The surface patch in this problem is awkward because it is two things at once. One part is a run of β-strand, rich in aromatic side chains and dotted with acidic ones; beside it lies a helix that shows a leucine, small polar residues and an exposed arginine. A binder here has to cover greasy surface without leaving the charges unanswered. The target is a reverse transcriptase-like protein from Chloroflexota, possibly one domain of it, and the binder is a nanobody. Every structure and every binding outcome below comes from computation; nothing has been measured at the bench.

Target sequence: MSPEGRPIIRLLFDGGSRGNPGPGYGTYRVDFPEGNFFYDYLDFDRRMTSNEAEYQTLLTGLDTLLSLLQRTGKDPRDYKLEVLGDSALVLSQVSGAWKARNPRMRRLRDEVRERLSQFGEYELVQVPRSLSVRYLGH

Starting nanobody: QVQLQESGGGLVQAGGSLRLSCAASGSISGMSIVGWYRQAPGKQREFVAISITTLIKSAGSVKGRFTISRDNAKNTVYLQMNSLEPEDTAVYYCNVGRVTPDYWGQGTQVTVSA

Co-folded model of the target and the binder:
Amino acid sequence: MSPEGRPIIRLLFDGGSRGNPGPGYGTYRVDFPEGNFFYDYLDFDRRMTSNEAEYQTLLTGLDTLLSLLQRTGKDPRDYKLEVLGDSALVLSQVSGAWKARNPRMRRLRDEVRERLSQFGEYELVQVPRSLSVRYLGH
Amino acid sequence: QVQLQESGGGLVQAGGSLRLSCAASGSISGMSIVGWYRQAPGKQREFVAISITTLIKSAGSVKGRFTISRDNAKNTVYLQMNSLEPEDTAVYYCNVGRVTPDYWGQGTQVTVSA
């Protein structure tokens, strides 16, 4: 398959908690190649670490995107997904550059990998926090 | 568990308008996805309009004629259908959901006569 031919969807995510652990929250945004986009603010209503919140935010964004594609008759294999975030831990664990020592982190990593594998191609891109704040409006 | 009840269907002449309503038995404010789908006899169910978080998208065949909206305070989803054509004849279903679970109504018949 020619990766040069796939249109690109971009998913930007940022999660956190009030305290570590503390009440978890997150924001994600999905941009389509035709210029439209969606975003959401998440309140997880439970205590979690900031890394758990990052993972849950990414996972929710991935599942919402996959649901939209399915409901509109689109195949995720036709797209390249670029995942952007400022969480070095999440991106490095998903890519395999870092170990996920915590069983909870391993489960979340594996769930994220499963969603990513549904796309024709994906890329994980670490971005500065300033870009994350600008694009998510925090 | 959320139950959905569609209303507003019926018989209408070509060029006419209908407004479909989908009343939910509980809160839909936490549902990031709401949508309308339709199924004509002998065809697969197809999307008509969807609202996912901040994005609204409609099928090309209804673009400019049908408008989805929602009122979270009333737990209701709407489909405004204008300039109806005979090929819009179908059972229309509303849908609300999060990533999971997903809830569907029982459908309301829309029949557009020439």

Residues are numbered sequentially along each chain as shown, not by an antibody scheme. In the starting model, CDR2 does most of the work on the strands: the binder's L55 rests against the target's N36 and F38, T53 lies against F38 and D40, and K57 pairs with E34. The binder's I33, I50 and I52 cover the helix around T64, L68 and R71. From CDR3, N95 hydrogen-bonds to R71 and D102 forms a salt bridge with it. This design is the first parent. Each round tests its replacements on the current parent, and only a variant predicted to beat that parent takes its place.

## Round 1: positions 32 and 55

Following S to N at position 32 and L to V at position 55, this binder is predicted to bind the target far more weakly. The parent stays as it is. S32, in CDR1, only grazes the target's D40, while L55, in CDR2, sits against N36 and F38. The variant's model is too uncertain to read new contacts from. Valine is shorter than leucine, so a poorer fill against F38 may contribute, but the two replacements arrive together and neither can be blamed alone.

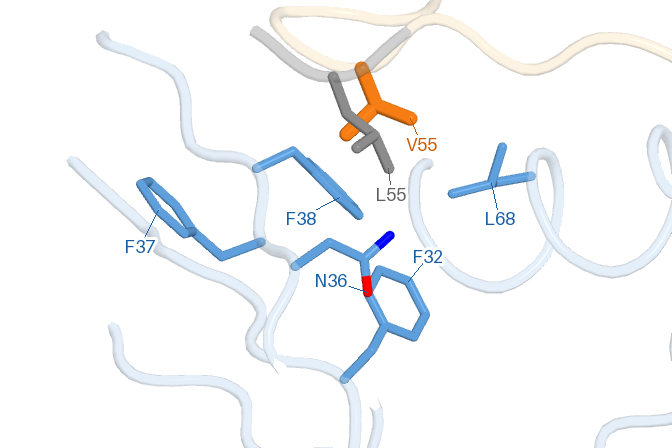
Close-up of L to V at position 55, with the old side chain in gray, the new one in orange and the target's F32, N36, F37, F38 and L68 in blue. Throughout, dashed lines are the polar contacts of just the one model drawn; a bond that most other predictions lack is treated as absent in the text.

## Round 2: position 102

As long as D to L at position 102 is included, the binder is predicted to underperform the parent, so aspartate stays. D102 sits in CDR3, where its negative charge pairs with the positive charge of the target's R71. Leucine has no charge to offer. The variant's pose is not reliable enough to show what replaces the salt bridge, but losing that pairing is the likely cost.

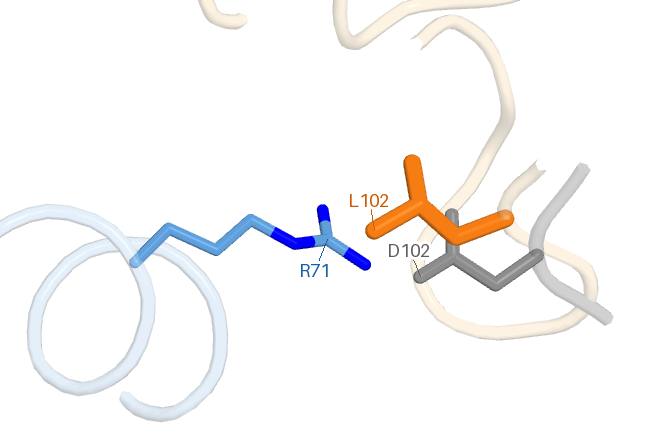
Close-up of D to L at position 102, with the target's R71.

## Round 3: position 53

T to G at position 53 yields a binder that, compared to the parent, is predicted to grip the target far less firmly. The parent is unchanged. T53, in CDR2, touches the target's F38 and D40, and its side chain hydrogen-bonds to the backbone of Y39. Glycine has no side chain, so it can supply neither the packing nor that bond. This probably explains the loss, though the variant's own pose is too doubtful to confirm it.

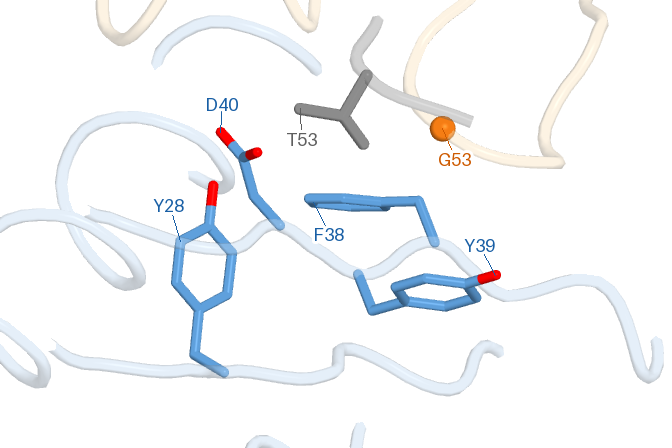
Close-up of T to G at position 53, with the target's Y28, F38, Y39 and D40.

## Round 4: positions 31 and 53

The variant with M to K at position 31 and T to L at position 53 is predicted to show far stronger binding than the parent. It becomes the new parent, carrying both replacements. M31, in CDR1, has no steady contact with the target; K31 lies against D40, forms a salt bridge with it and hydrogen-bonds to the backbone of Y41. At position 53, leucine keeps the contacts with F38 and D40 but gives up threonine's hydrogen bond to the backbone of Y39.

Elsewhere, the binder's I33 gains S67, I50 gains T72, and Y37 gains a hydrogen bond to the backbone of R71. I52 lets go of T64, and T54 loses its own bond to the backbone of Y39. A positive charge facing D40 is an appealing reason for the gain, but this round alone cannot divide the credit between lysine and leucine.

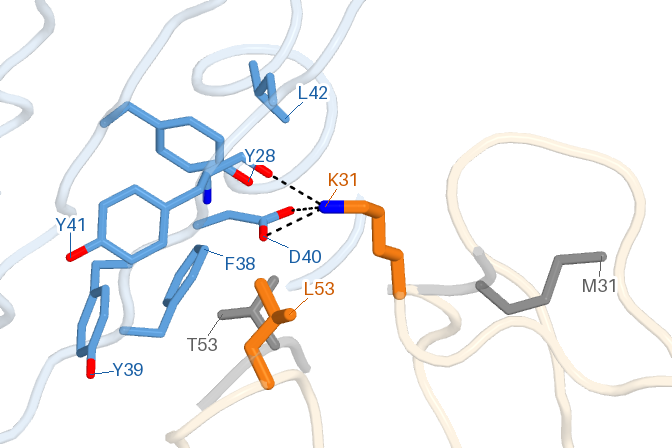
Close-up of T to L at position 53 and M to K at position 31, with the target's Y28, F38, Y39, D40, Y41 and L42.

## Round 5: position 31

Following K to I at position 31, this binder is predicted to bind the target far more weakly, so lysine stays in the parent. This replacement tests K31 by itself. Isoleucine makes no steady contact, and the packing on D40, the salt bridge and the hydrogen bond to the backbone of Y41 all disappear. The binder's T54 recovers its bond to the backbone of Y39 and I52 returns to T64, while I33 loses S67, I50 loses T72 and R98 loses a hydrogen bond to T64. The simplest inference is that a hydrophobic side chain cannot answer the charge of D40 as lysine does. The result also suggests that K31 has a real share in the previous round's gain.

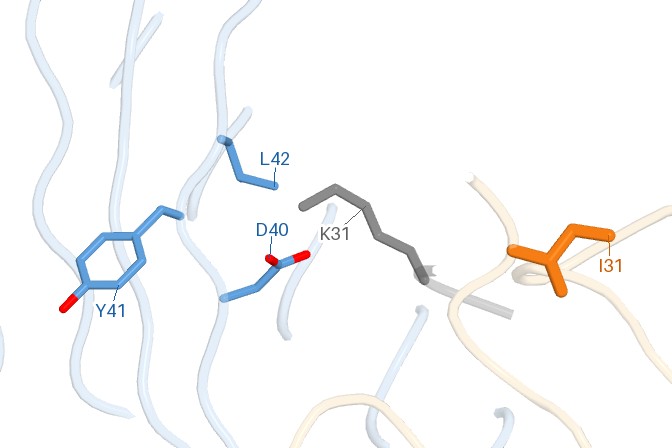
Close-up of K to I at position 31, with the target's D40, Y41 and L42.

## Round 6: positions 97 and 98

As long as G to Q at position 97 and R to H at position 98 are included, the binder is predicted to fall far short of the parent, which remains in place. Both positions are in CDR3. G97 only brushes the target's R71, whereas Q97 lies against R71 and hydrogen-bonds to both S67 and R71. R98 starts with a hydrogen bond to T64 and backbone hydrogen bonds to S67 and R71; H98 holds no steady contact, and the neighboring V99 loses D63. The new glutamine contacts evidently do not make up for what goes missing. Since the two replacements come as a pair, their separate effects stay unknown.

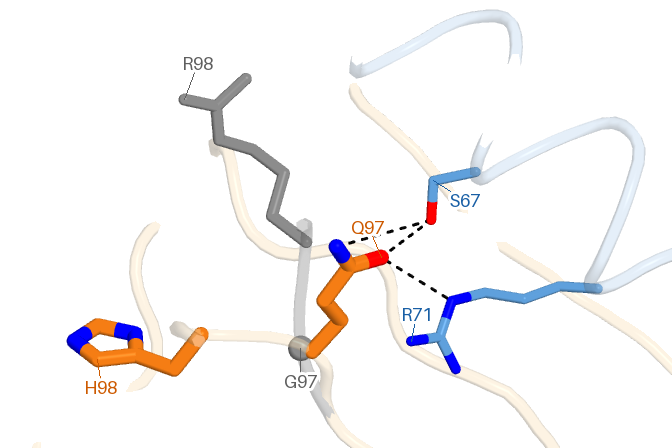
Close-up of R to H at position 98 and G to Q at position 97, with the old binder laid onto the new pose beside the target's S67 and R71.

## Round 7: position 57

K to R at position 57 yields a binder that, compared to the parent, is predicted to grip the target less firmly. Lysine is kept. In the current parent, K57, in CDR2, only skims F32, E34 and N36, having drifted from the salt bridge it makes with E34 in the starting model. Arginine restores a salt bridge to E34, yet the prediction still falls. At the same time, the binder's R98 loses its hydrogen bond to T64 and its backbone bond to S67. A plausible reading is that the charge pair with E34 is worth less than the CDR3 contacts lost with it.

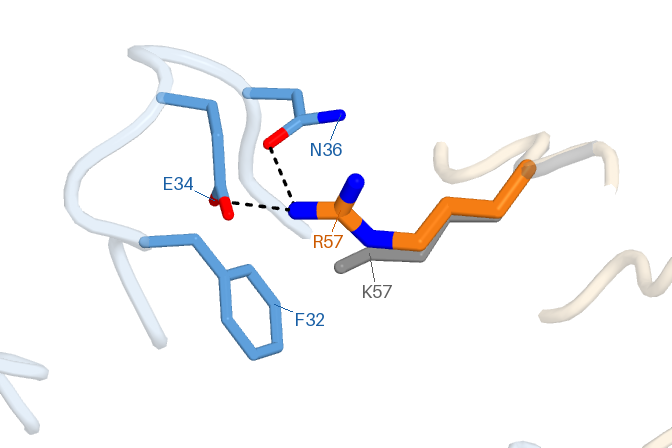
Close-up of K to R at position 57, with the target's F32, E34 and N36.

## Round 8: position 50

The I to Y variant at position 50 is predicted to show far weaker binding than the parent, and isoleucine stays. I50, in CDR2, lies against the helix residues L68, R71 and T72. Tyrosine keeps L68 and T72 but loses R71, while the nearby I52 picks up F38. Tyrosine is larger and carries a polar hydroxyl, so it may simply fit this spot badly; the modest change in contacts does not fully account for so large a drop.

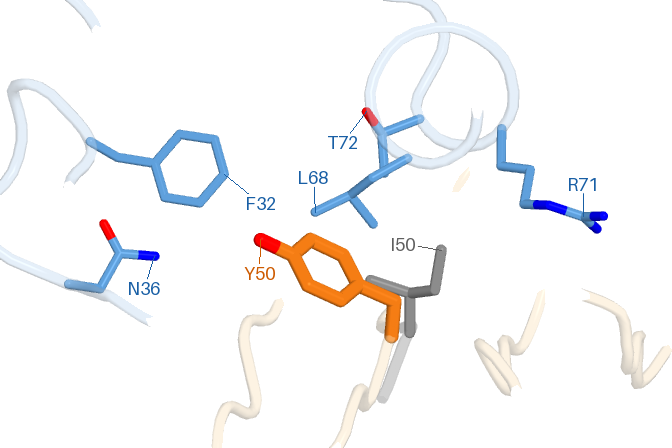
Close-up of I to Y at position 50, with the target's F32, N36, L68, R71 and T72.

## Round 9: position 95

Following N to K at position 95, this binder is predicted to bind the target far more weakly. The parent keeps its asparagine. N95, in CDR3, hydrogen-bonds to the target's R71. Lysine would bring a positive charge towards an arginine that is already positive, and repulsion is the likely trouble. The variant's pose is too uncertain to show where the lysine really goes.

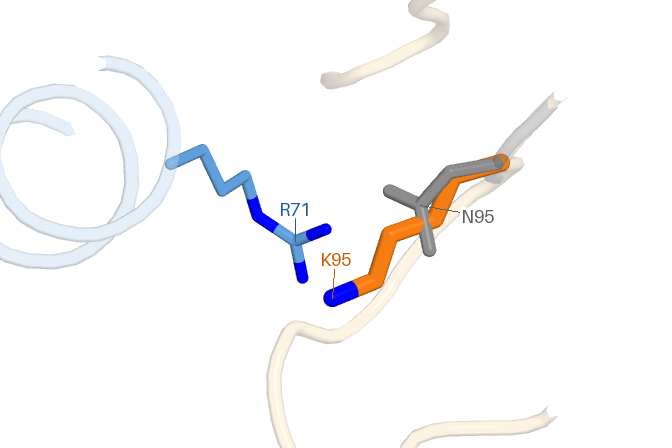
Close-up of N to K at position 95, with the variant laid onto the earlier design's pose beside the target's R71.

## Round 10: positions 33 and 97

As long as I to V at position 33 and G to D at position 97 are included, the binder is predicted to underperform the parent, which stays. I33, in CDR1, covers S67, L68 and R71; the smaller V33 just brushes R71. In CDR3, D97 gains a salt bridge with R71 where G97 had only a faint touch. T54 regains its bond to the backbone of Y39, but K31 loses packing on D40, L55 loses F32 and R98 loses its hydrogen bond to T64. The thinner hydrophobic cover at position 33 may outweigh the new charge pair, though the pairing of replacements leaves that unproven.

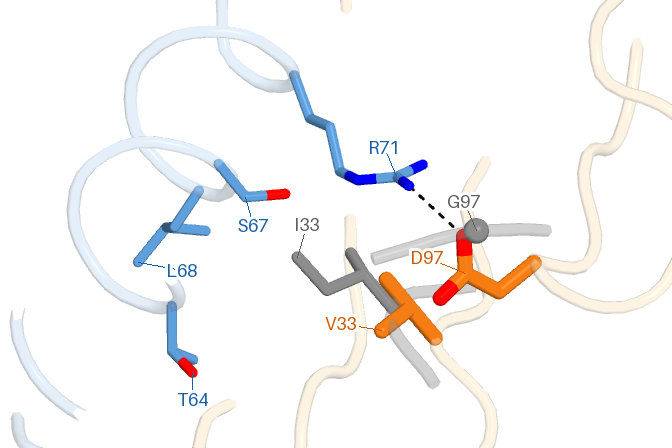
Close-up of I to V at position 33 and G to D at position 97, with the target's T64, S67, L68 and R71.

## Round 11: position 55

L to F at position 55 yields a binder that, compared to the parent, is predicted to hold the target less firmly. Leucine remains. L55 now rests against F32, N36, F37 and F38. Phenylalanine keeps most of these, trading F37 for L68 on the helix. That is close to an even exchange, so contacts alone do not explain the loss; the bulkier, rigid ring may suit the space less well than leucine.

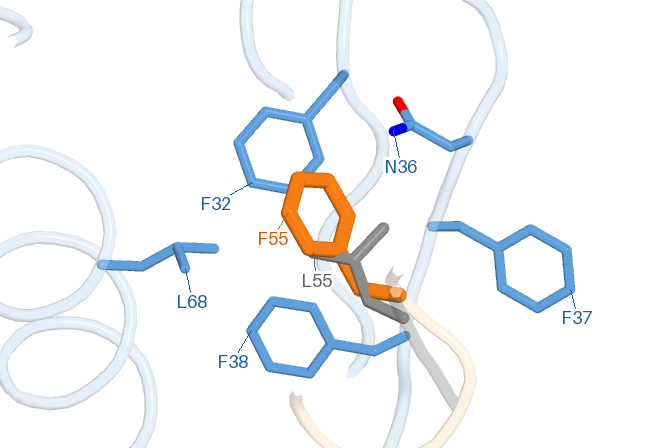
Close-up of L to F at position 55, with the target's F32, N36, F37, F38 and L68.

## Round 12: position 53

The L to T variant at position 53 is predicted to show weaker binding than the parent, so leucine stays. This replacement returns the starting residue while K31 remains. Threonine regains its hydrogen bond to the backbone of Y39 and still touches D40, but loses F38. I52 picks up F38, and L55 lets go of F32. Leucine's larger hydrophobic surface appears to be worth more here than threonine's hydrogen bond. With round 5, this suggests that both replacements from round 4 contribute.

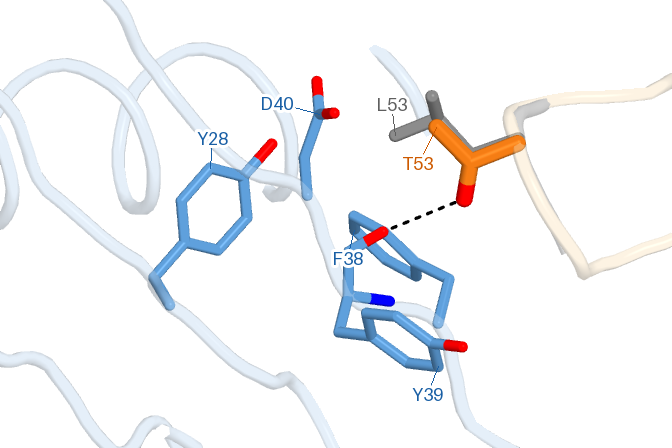
Close-up of L to T at position 53, with the target's Y28, F38, Y39 and D40.

## Round 13: position 57

Following K to M at position 57, this binder is predicted to bind the target more strongly, and it becomes the new parent. K57 makes only light contact with F32, E34 and N36. M57 also touches lightly, but its neighbors are now N36, L68, T72 and K74. Methionine is uncharged and hydrophobic, which probably suits a place near L68 and the positive K74 better than lysine does. Contacts this faint make that a tentative explanation.

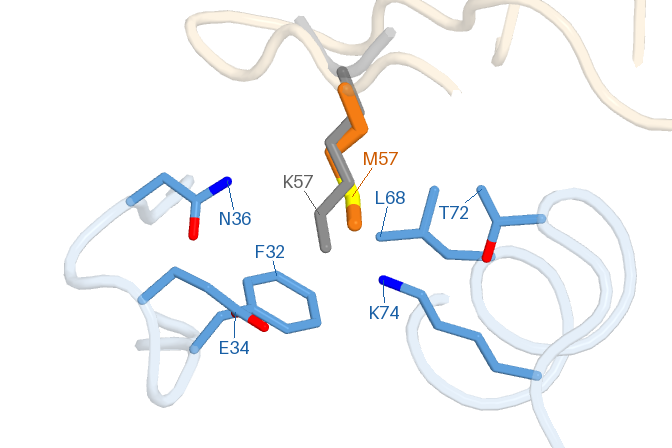
Close-up of K to M at position 57, with the target's F32, E34, N36, L68, T72 and K74.

## Round 14: position 53

As long as L to D at position 53 is included, the binder is predicted to underperform the parent, which keeps leucine. L53 lies against F38 and D40, while D53 merely grazes F38 and Y39. I52 gains F38, but K31 loses its packing on D40. Aspartate is a poor partner for an aromatic ring, and it adds negative charge near the target's own D40, so both features probably count against it.

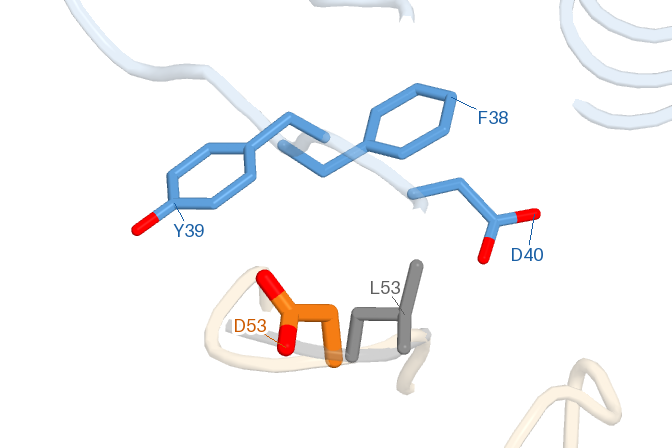
Close-up of L to D at position 53, with the target's F38, Y39 and D40.

## Round 15: position 33

I to F at position 33 yields a binder that, compared to the parent, is predicted to grip the target more firmly. It takes over as the parent. I33 covers S67, L68 and R71; F33 keeps all three and adds T64. Nearby, I50 gains R71 and M57 now settles against L68, although R98 loses its hydrogen bond to T64. The larger aromatic side chain likely helps by covering more of the helix.

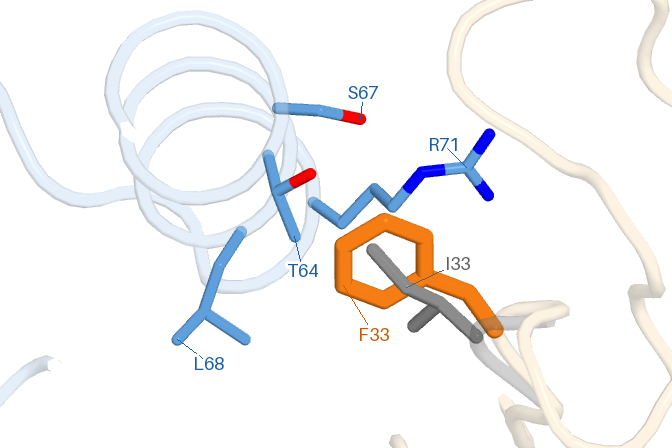
Close-up of I to F at position 33, with the target's T64, S67, L68 and R71.

## Round 16: position 54

The T to S variant at position 54 is predicted to show binding on par with the parent. With no clear gain, threonine stays. In the current parent, T54, in CDR2, hydrogen-bonds to the backbone of F37 and lies against Y39. Serine keeps the hydrogen bond but loses the Y39 contact. Serine is threonine without a methyl group, and that small patch of surface seems to matter little here.

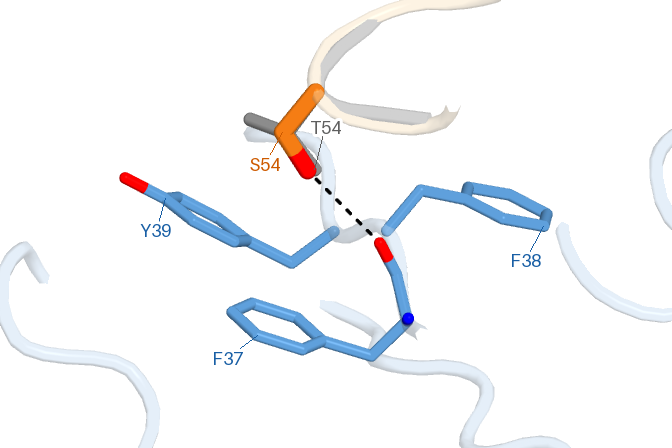
Close-up of T to S at position 54, with the target's F37, F38 and Y39.

## Round 17: positions 31 and 97

Following K to T at position 31 and G to R at position 97, this binder is predicted to bind the target far more weakly, and the parent stands. T31 only grazes D40, without lysine's salt bridge or its hydrogen bond to the backbone of Y41. R97 lies against R71, placing two positive charges close together. F33 also loses T64, and R98 loses its backbone bond to R71. Losing K31 is costly by itself in round 5, so it probably matters here too; how much the arginine adds cannot be separated.

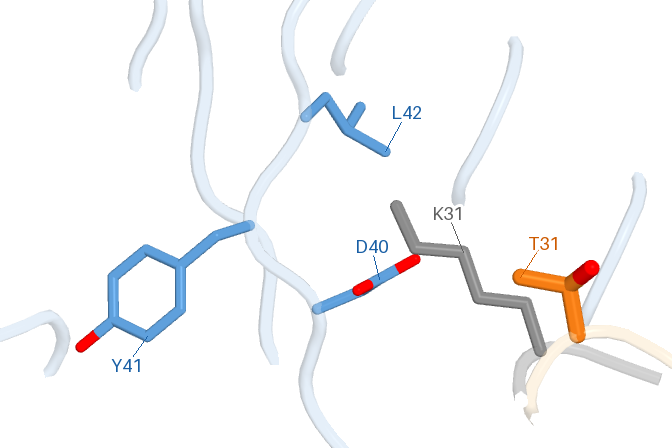
Close-up of K to T at position 31, with the target's D40, Y41 and L42.

The best design overall is therefore the parent from round 15. It differs from the starting nanobody by M to K at position 31, I to F at position 33, T to L at position 53 and K to M at position 57, and it is predicted to bind far more strongly than the start.

Final design: QVQLQESGGGLVQAGGSLRLSCAASGSISGKSFVGWYRQAPGKQREFVAISILTLIMSAGSVKGRFTISRDNAKNTVYLQMNSLEPEDTAVYYCNVGRVTPDYWGQGTQVTVSA

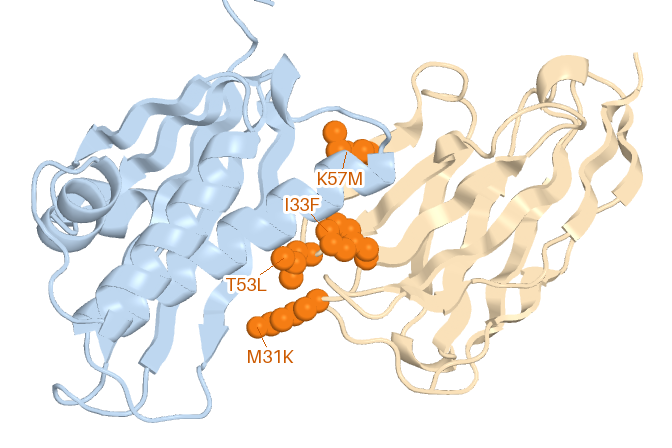
The whole final complex, with the target in pale blue, the binder in pale orange and the side chains that differ from the start as orange spheres.

## What this target wants from a binder

On the strand side, the predictions favor a positive charge at binder position 31, where lysine answers the target's D40; isoleucine is far worse, and threonine loses as part of a pair. Position 53 favors leucine against F38 and D40. Threonine and aspartate are both weaker there, and glycine fares badly in the starting background. Position 55 also favors leucine: phenylalanine is weaker, and valine appears only in a losing pair. Position 54 tolerates either threonine or serine, both of which keep a hydrogen bond to the target's backbone.

Against the helix, position 33 favors a large hydrophobic side chain, with phenylalanine ahead of isoleucine; valine loses, but only alongside another replacement. Position 50 favors isoleucine over tyrosine. At position 57, uncharged methionine is predicted to beat lysine, which in turn beats arginine, even though arginine reaches E34.

The target's R71 wants partners that suit its positive charge. Aspartate at position 102 and asparagine at position 95 serve it in the model, and replacing either is predicted to hurt. Extra positive charge near R71 looks unwise: lysine at position 95 does badly, and arginine at position 97 sits in a losing pair. Position 97 itself remains unsettled, because glutamine, aspartate and arginine are each tried only in combination.

The broader lesson is that a new contact is not automatically a gain. Several variants predicted to be weaker acquire a hydrogen bond or salt bridge while losing hydrophobic cover or contacts elsewhere. For this site, the predictions favor well-fitted hydrophobic side chains across the strands and helix, with charges reserved for D40 and R71.